# Design review: a nanobody against a Leucobacter helix-turn-helix protein

The target is a helix-turn-helix protein from Leucobacter.

Target sequence: MVPRLHSPAAKTIGLRIREARQALGISMEDLSHLSELSLTSVGKIERGTQSPSAETLVRIASVLEIDPGSLISGLTSRDFGQRSRQYTAREFLREQRAREGAGEDGAAENGTPYRAEPDAS

Starting nanobody, numbered sequentially along the chain: QLQLVESGGGLVQAGGSLRLSCTASGSASRMGWFRQGPGKEREFVAVIRVEDGNTYYVDSVKGRFTISRDNAKNTLYLQMNSLKSEDTAVYYCAALVGEELPLNMYWGKGTRVTVSS

Modelled complex:
Amino acid sequence: MVPRLHSPAAKTIGLRIREARQALGISMEDLSHLSELSLTSVGKIERGTQSPSAETLVRIASVLEIDPGSLISGLTSRDFGQRSRQYTAREFLREQRAREGAGEDGAAENGTPYRAEPDAS
Amino acid sequence: QLQLVESGGGLVQAGGSLRLSCTASGSASRMGWFRQGPGKEREFVAVIRVEDGNTYYVDSVKGRFTISRDNAKNTLYLQMNSLKSEDTAVYYCAALVGEELPLNMYWGKGTRVTVSS
């Protein structure tokens, strides 16, 4: 029985952890001990059947003495198996301006979208 | 920015030998080889610790493959003997780099090894 992946992102993160660990010449048991994670958790994370929390990711990266950013570099929302398109903040703001341009609304001062209430003052 | 350039891949008959090379543009603390067979995940093959020359191998290649390094040429080698069809893969050179933490992991583009029967 092959365990299901948590996500393509979890698979990529897990492979990167395994490859760095192997380049250091340490076992999964060593990583488990040093990171204070159960061997089961380390195994699931490396295989991609469990996604590490941000804290767990940093803990593992610290044990391996690698940049934690390298474990997630280049991943996007497509790596989480989402079917629907996810808006970026830039796309959201562009769409909001096009909608508001038809009705002339106030601009967001701090870069977050908002609508000025009519006659609110 | 560390560059790793592999060479030495090719077609070889089962039972034959090949020697892979990887020239590094800078210093690394660890250098090694990984490989990716058709339809498979990339897997560890061997690593050498540059400081003391200690080596580690995956069990399936022990006794057949030898990793070594020429410090003067900054070149990593993988001598592959008694090749089997299961050794068919793209072989990647890898390096862990850094005198100061954190370490960074760099990869070559790979060199193809095909073992025919």

All structures and binding outcomes here come from computation, and none has been measured.

## Around target Ala23, Leu24 and the Glu65 loop

The first variant combines R30S and L103I. Binder Arg30 lies against target Leu24 and hydrogen-bonds to its backbone, while binder Leu103 touches target Glu65 and shares a backbone hydrogen bond with it. The pair is expected to reduce affinity relative to the incumbent, the starting design. No reliable binding pose emerges, so neither substitution can be singled out.

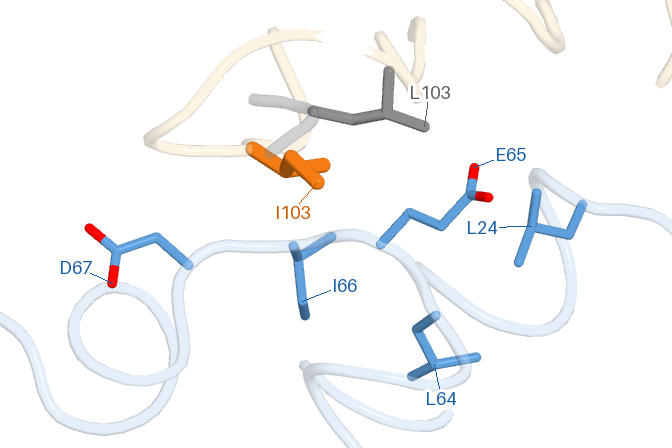
L103I near target Glu65 and Ile66, with the old side chain gray, the new one orange and target residues blue. Here and below, any dashes link polar atoms that lie close in one sampled model; the description keeps to bonds found in a majority of the models.

Next come V47W, L96I and L101I. Binder Val47 touches target Ala23, binder Leu96 covers target Ala23 and Leu24, and binder Leu101 meets target Glu65. Reduced affinity is expected, and the nanobody's placement is uncertain. Tryptophan may be too large for the valine's space, though it is not tested alone.

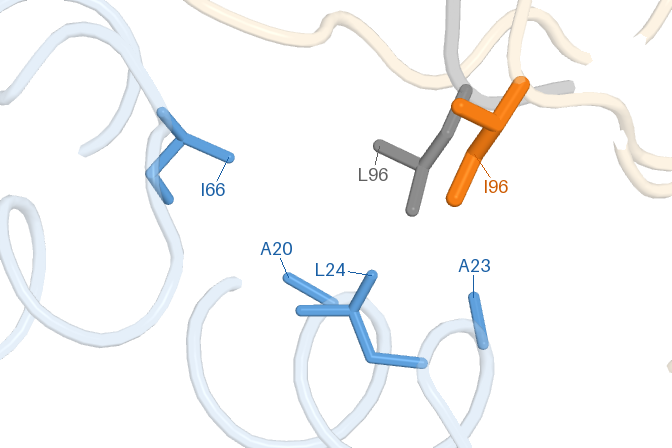
L96I beside target Ala20, Ala23, Leu24 and Ile66.

R30W alone replaces the arginine that bonds to the backbone of target Leu24. It is expected to reduce affinity. The new contacts cannot be read reliably, but a rigid indole may fit poorly at the end of this target helix.

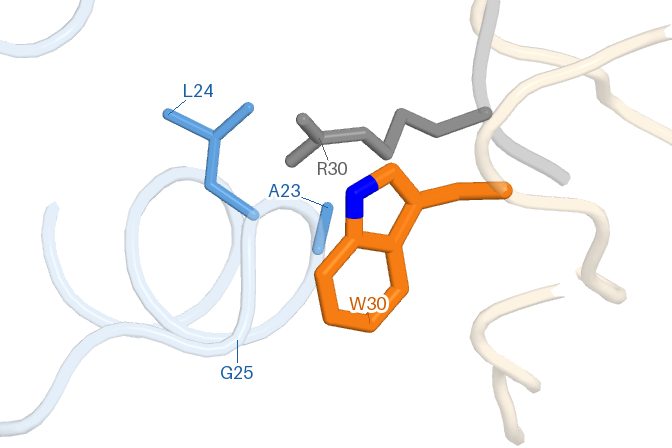
R30W beside target Ala23, Leu24 and Gly25.

Another variant carries S29Y, R30L and P102L. Binder Ser29 has no steady partner, Arg30 holds target Leu24, and binder Pro102 rests on target Ile66 and Asp67. Together the substitutions are expected to reduce affinity. Without a dependable pose, the cause stays open.

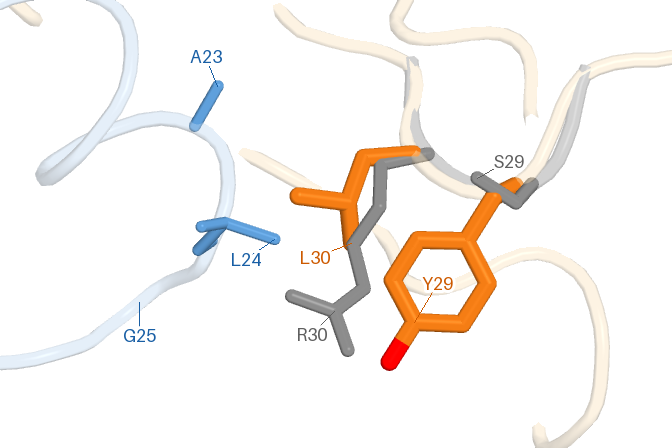
R30L and S29Y, overlaid on the earlier design's pose, near target Ala23, Leu24 and Gly25.

R30F with M105I alters both the contact with target Leu24 and the binder methionine spanning target Glu19, Ala20 and Ala23. The prediction is reduced affinity, with no settled complex. An aromatic ring at one site or a shorter, branched chain at the other could disturb the fit along the helix.

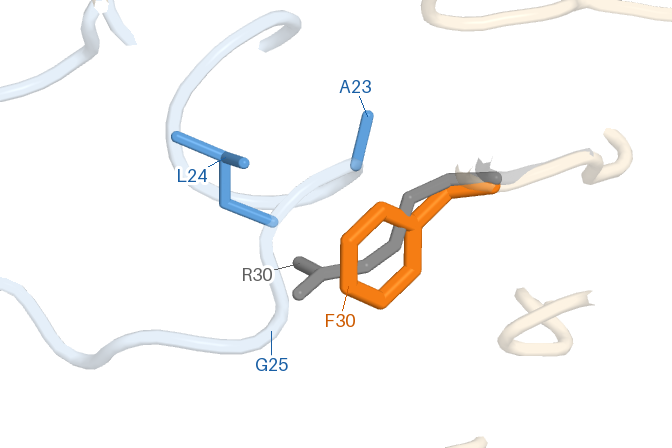
R30F, overlaid on the earlier pose, near target Leu24 and Gly25.

R30E and L96I change two binder residues that both touch target Leu24. This pairing is expected to reduce affinity, and its geometry is unresolved. Glutamate may be unwelcome near the exposed carbonyl oxygens at a helix's C-terminal end.

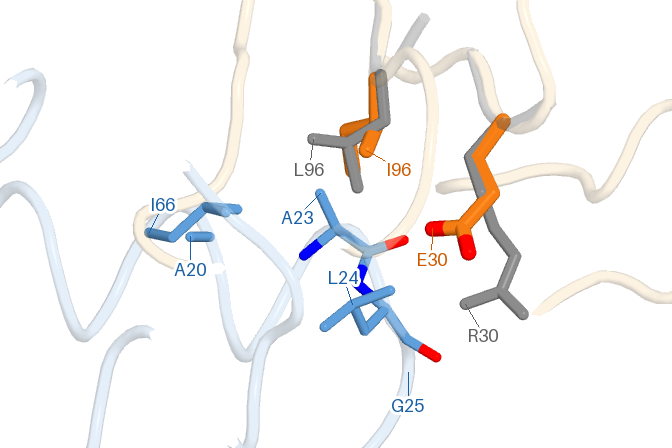
R30E and L96I, superimposed on the earlier pose, with target Ala20, Ala23 and Leu24.

R30Y, L96W and L101K replace those same residues and the binder leucine beside target Glu65. Affinity is expected to fall. No trustworthy contacts are available, although two large rings could crowd target Leu24.

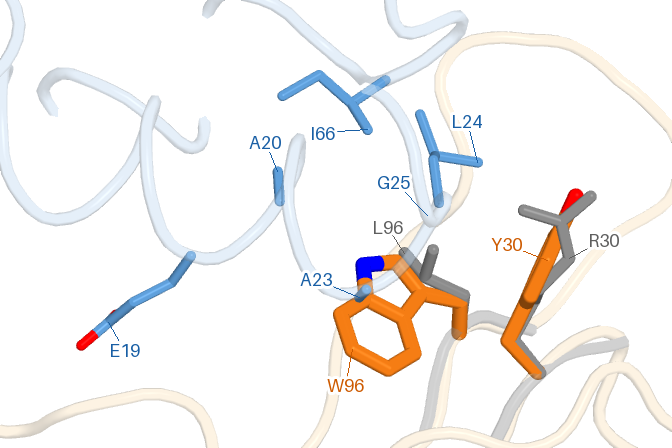
R30Y and L96W, placed on the earlier pose, around target Ala23 and Leu24.

L96Y and P102L leave binder Arg30 intact, changing the residues over target Ala23 and Leu24 and over target Ile66 and Asp67, respectively. They are expected to reduce affinity. The pose is again uncertain, so keeping the arginine does not by itself secure the modelled interface.

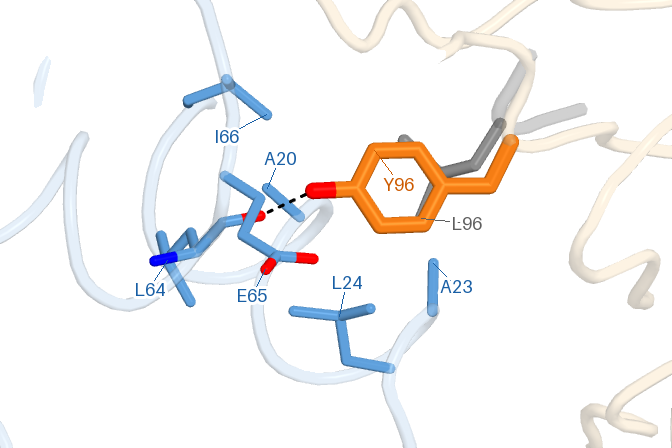
L96Y among target Ala20, Ala23, Leu24 and Ile66.

R30P, P102L and N104K alter the contacts with target Leu24, Ile66 and Asp67, plus binder Asn104, which has no steady partner. The combination is expected to reduce affinity and yields no dependable pose. Moving prolines into and out of loops may reshape them. The starting design remains the incumbent.

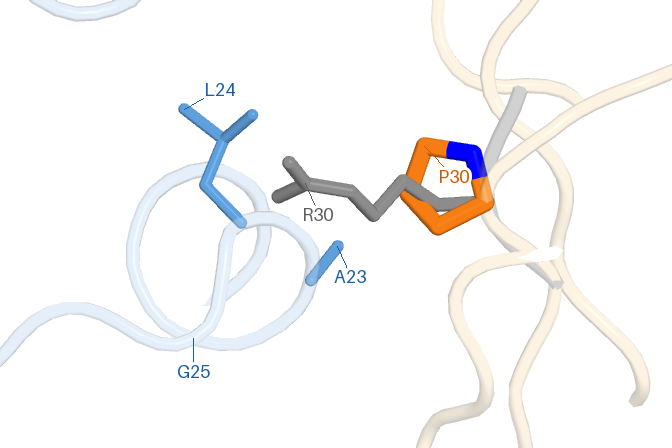
R30P, overlaid on the earlier pose, near target Ala23, Leu24 and Gly25.

## The turn at target Gly25

Y56K replaces a binder tyrosine that makes no consistent target contact. This single substitution is expected to enhance affinity greatly, and the variant becomes the incumbent. Binder Lys56 lies against target Gly25 and hydrogen-bonds to its backbone. That glycine directly follows the helix, where a flexible, positively charged side chain plausibly complements the partial negative charge of exposed carbonyls.

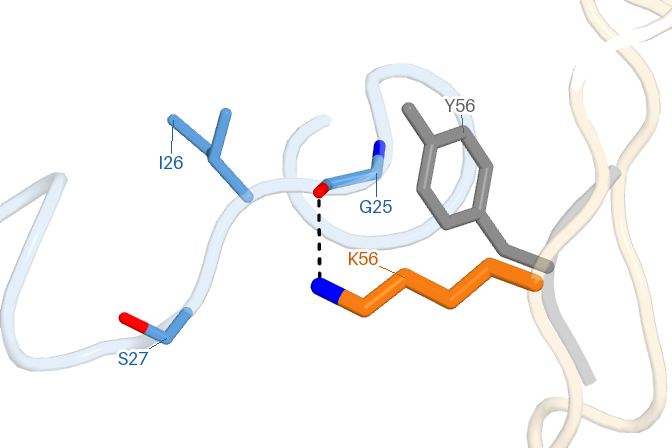
Y56K beside target Gly25, Ile26 and Ser27.

## The target helix and the stretch from Glu65 to Pro68

V47T and P102F are added to the Lys56 design, where binder Val47 meets target Ala23 and binder Pro102 meets target Ile66 and Asp67. Enhanced affinity is expected, and both carry forward. Binder Thr47, similar in shape to valine, keeps its contact and adds a hydrogen bond to the backbone of target Ala23. Binder Phe102 retains the proline's partners and also reaches target Pro68. Either gain might outweigh the contacts lost between binder Leu101 and target Glu65, and between binder Met105 and target Ala23.

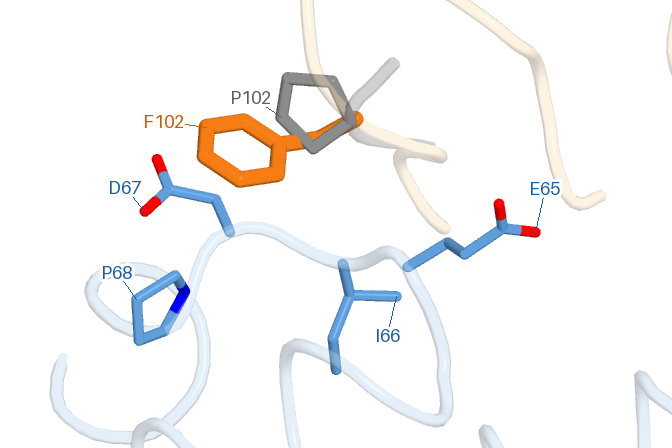
P102F against target Ile66, Asp67 and Pro68.

L96I and L103R exchange the binder leucine over target Ala23 and Leu24 and the one bonded to the backbone of target Glu65. They are expected to reduce affinity, so neither is kept. Binder Ile96 has the same partners as before. Binder Arg103 forms a salt bridge with target Glu65, touches target Ile66 and shifts its backbone bond to target Asp67. Binder Met105 regains target Ala23, but Phe102 on the nanobody loses its hold on target Ile66, Asp67 and Pro68. That loss may cost more than the salt bridge supplies.

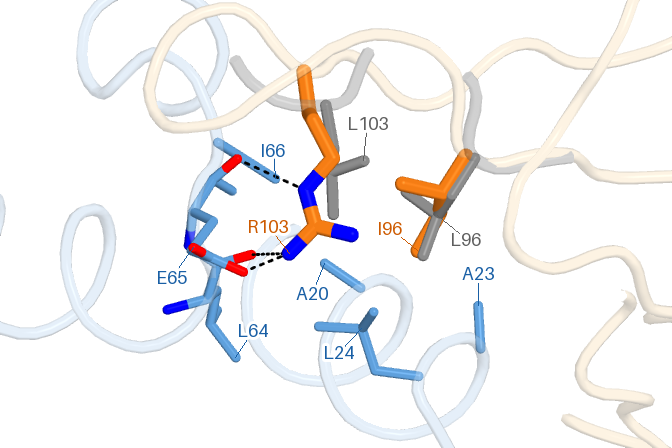
L103R and L96I with target Ala23, Leu24, Glu65 and Ile66.

R30A, N54S and L96M replace the binder arginine bonded to target Leu24, an asparagine with no steady contact, and the leucine over target Ala23 and Leu24. The trio is expected to enhance affinity and joins the incumbent. Binder Ala30 still touches target Leu24, without the hydrogen bond. Binder Met96 keeps the leucine's partners, and binder Ser54 stays unengaged. Binder Leu103 now also reaches target Leu24, suggesting that a small alanine and a flexible methionine allow closer packing there, though no substitution can be credited separately.

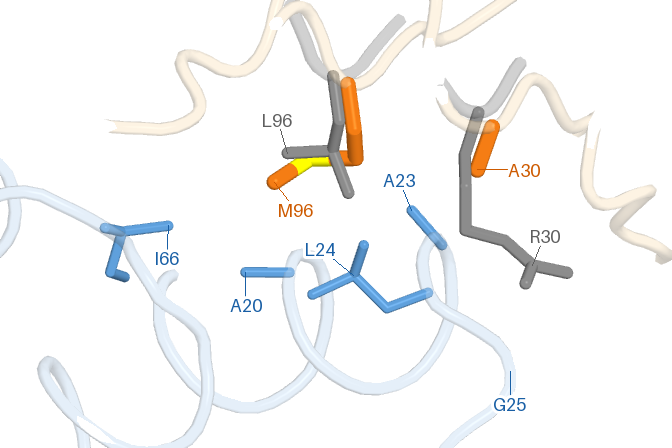
L96M and R30A around target Ala23, Leu24 and Gly25.

## Target Gly25 and the neighbouring hydrophobic contacts

K56L and L103K change the binder lysine bonded to target Gly25 and the binder leucine bridging target Leu24 and Glu65. The expected effect is reduced affinity, and the incumbent stands. Binder Leu56 touches target Gly25 with neither charge nor hydrogen bond. Binder Lys103 leaves target Leu24 but gains a salt bridge to target Glu65, a backbone bond to Asp67 and contact with Ile66.

Nearby, binder Met96 trades target Ala23 for Ala20 and Ile66, binder Phe34 loses target Ala23, and binder Phe102 loses target Ile66. Binder Glu100 also approaches the like-charged target Glu65. Lost charge at position 56, disturbed packing and repulsion could each contribute.

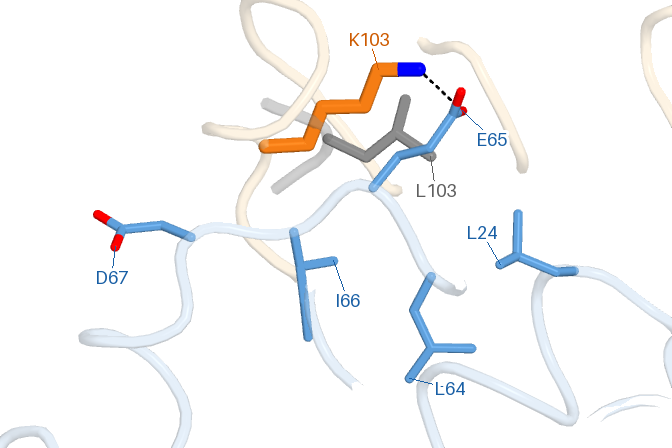
L103K near target Leu24, Glu65, Ile66 and Asp67.

M96T and F102M replace the binder methionine over target Ala23 and Leu24 and the ring spanning target Ile66, Asp67 and Pro68. This variant is expected to reduce affinity sharply and is dropped. Binder Thr96 retains only target Leu24, and binder Met102 only target Asp67. Thinner hydrophobic coverage is the likely cause, even though binder Met105 recovers target Ala23.

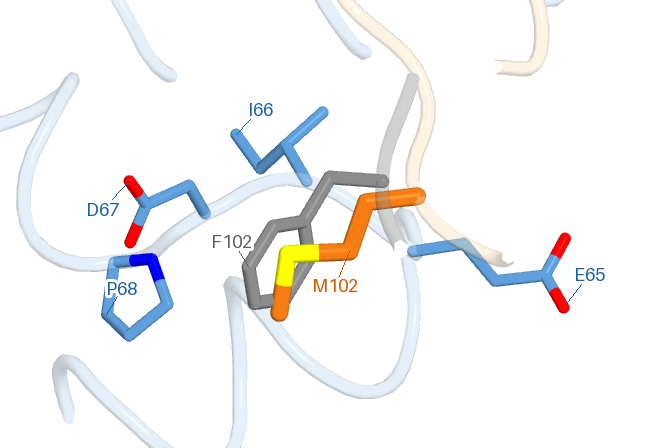
F102M beside target Ile66, Asp67 and Pro68.

K56R swaps the lysine that touches and hydrogen-bonds to target Gly25 for arginine. Affinity is expected to stay about the same, and the incumbent keeps its lysine. Binder Arg56 touches target Gly25 without the hydrogen bond, which suggests that reach and positive charge matter more than that particular bond.

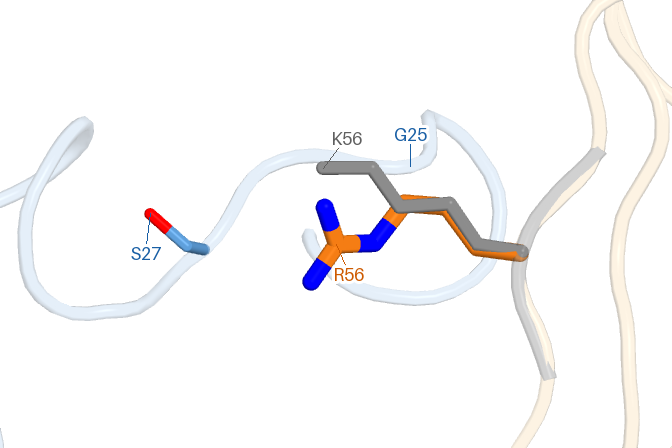
K56R near target Gly25 and Ser27.

## The whole interface

The best design carries R30A, V47T, N54S, Y56K, L96M and P102F. Its interface is confidently modelled, and its predicted affinity is far above that of the start.

Final nanobody: QLQLVESGGGLVQAGGSLRLSCTASGSASAMGWFRQGPGKEREFVATIRVEDGSTKYVDSVKGRFTISRDNAKNTLYLQMNSLKSEDTAVYYCAAMVGEELFLNMYWGKGTRVTVSS

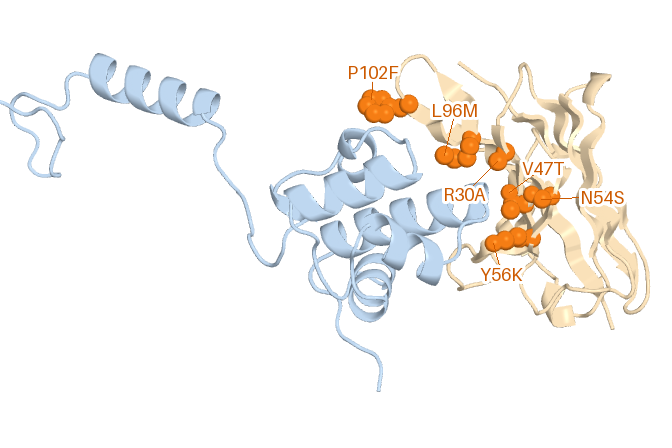
The final complex, with the target pale blue, the binder pale orange and side chains that differ from the start as orange spheres.

The predictions favor a binder that covers the target helix from Glu19 to Leu24 and reaches the loops beside it. The clearest preference is for a long, positive side chain at binder position 56, next to target Gly25. Support for the other choices comes from combined substitutions: small alanine at 30, hydrogen-bonding threonine at 47, flexible methionine at 96, aromatic phenylalanine at 102 and retained leucine at 103.

Binder Phe34, Phe44, Met105 and Trp107 supply further packing along the helix, while binder Glu41 and Arg42 form salt bridges with target Lys11 and Glu19, respectively. None is varied alone, so keeping them rests mainly on their modelled contacts.

The predictions disfavor tryptophan at position 30 and, less specifically, variants with large rings at 47 or 96, beta-branched residues at 96, or positive charge at 103. They favor preserving the packing on target Ala23, Leu24, Ile66 and Pro68 over gaining a salt bridge to target Glu65.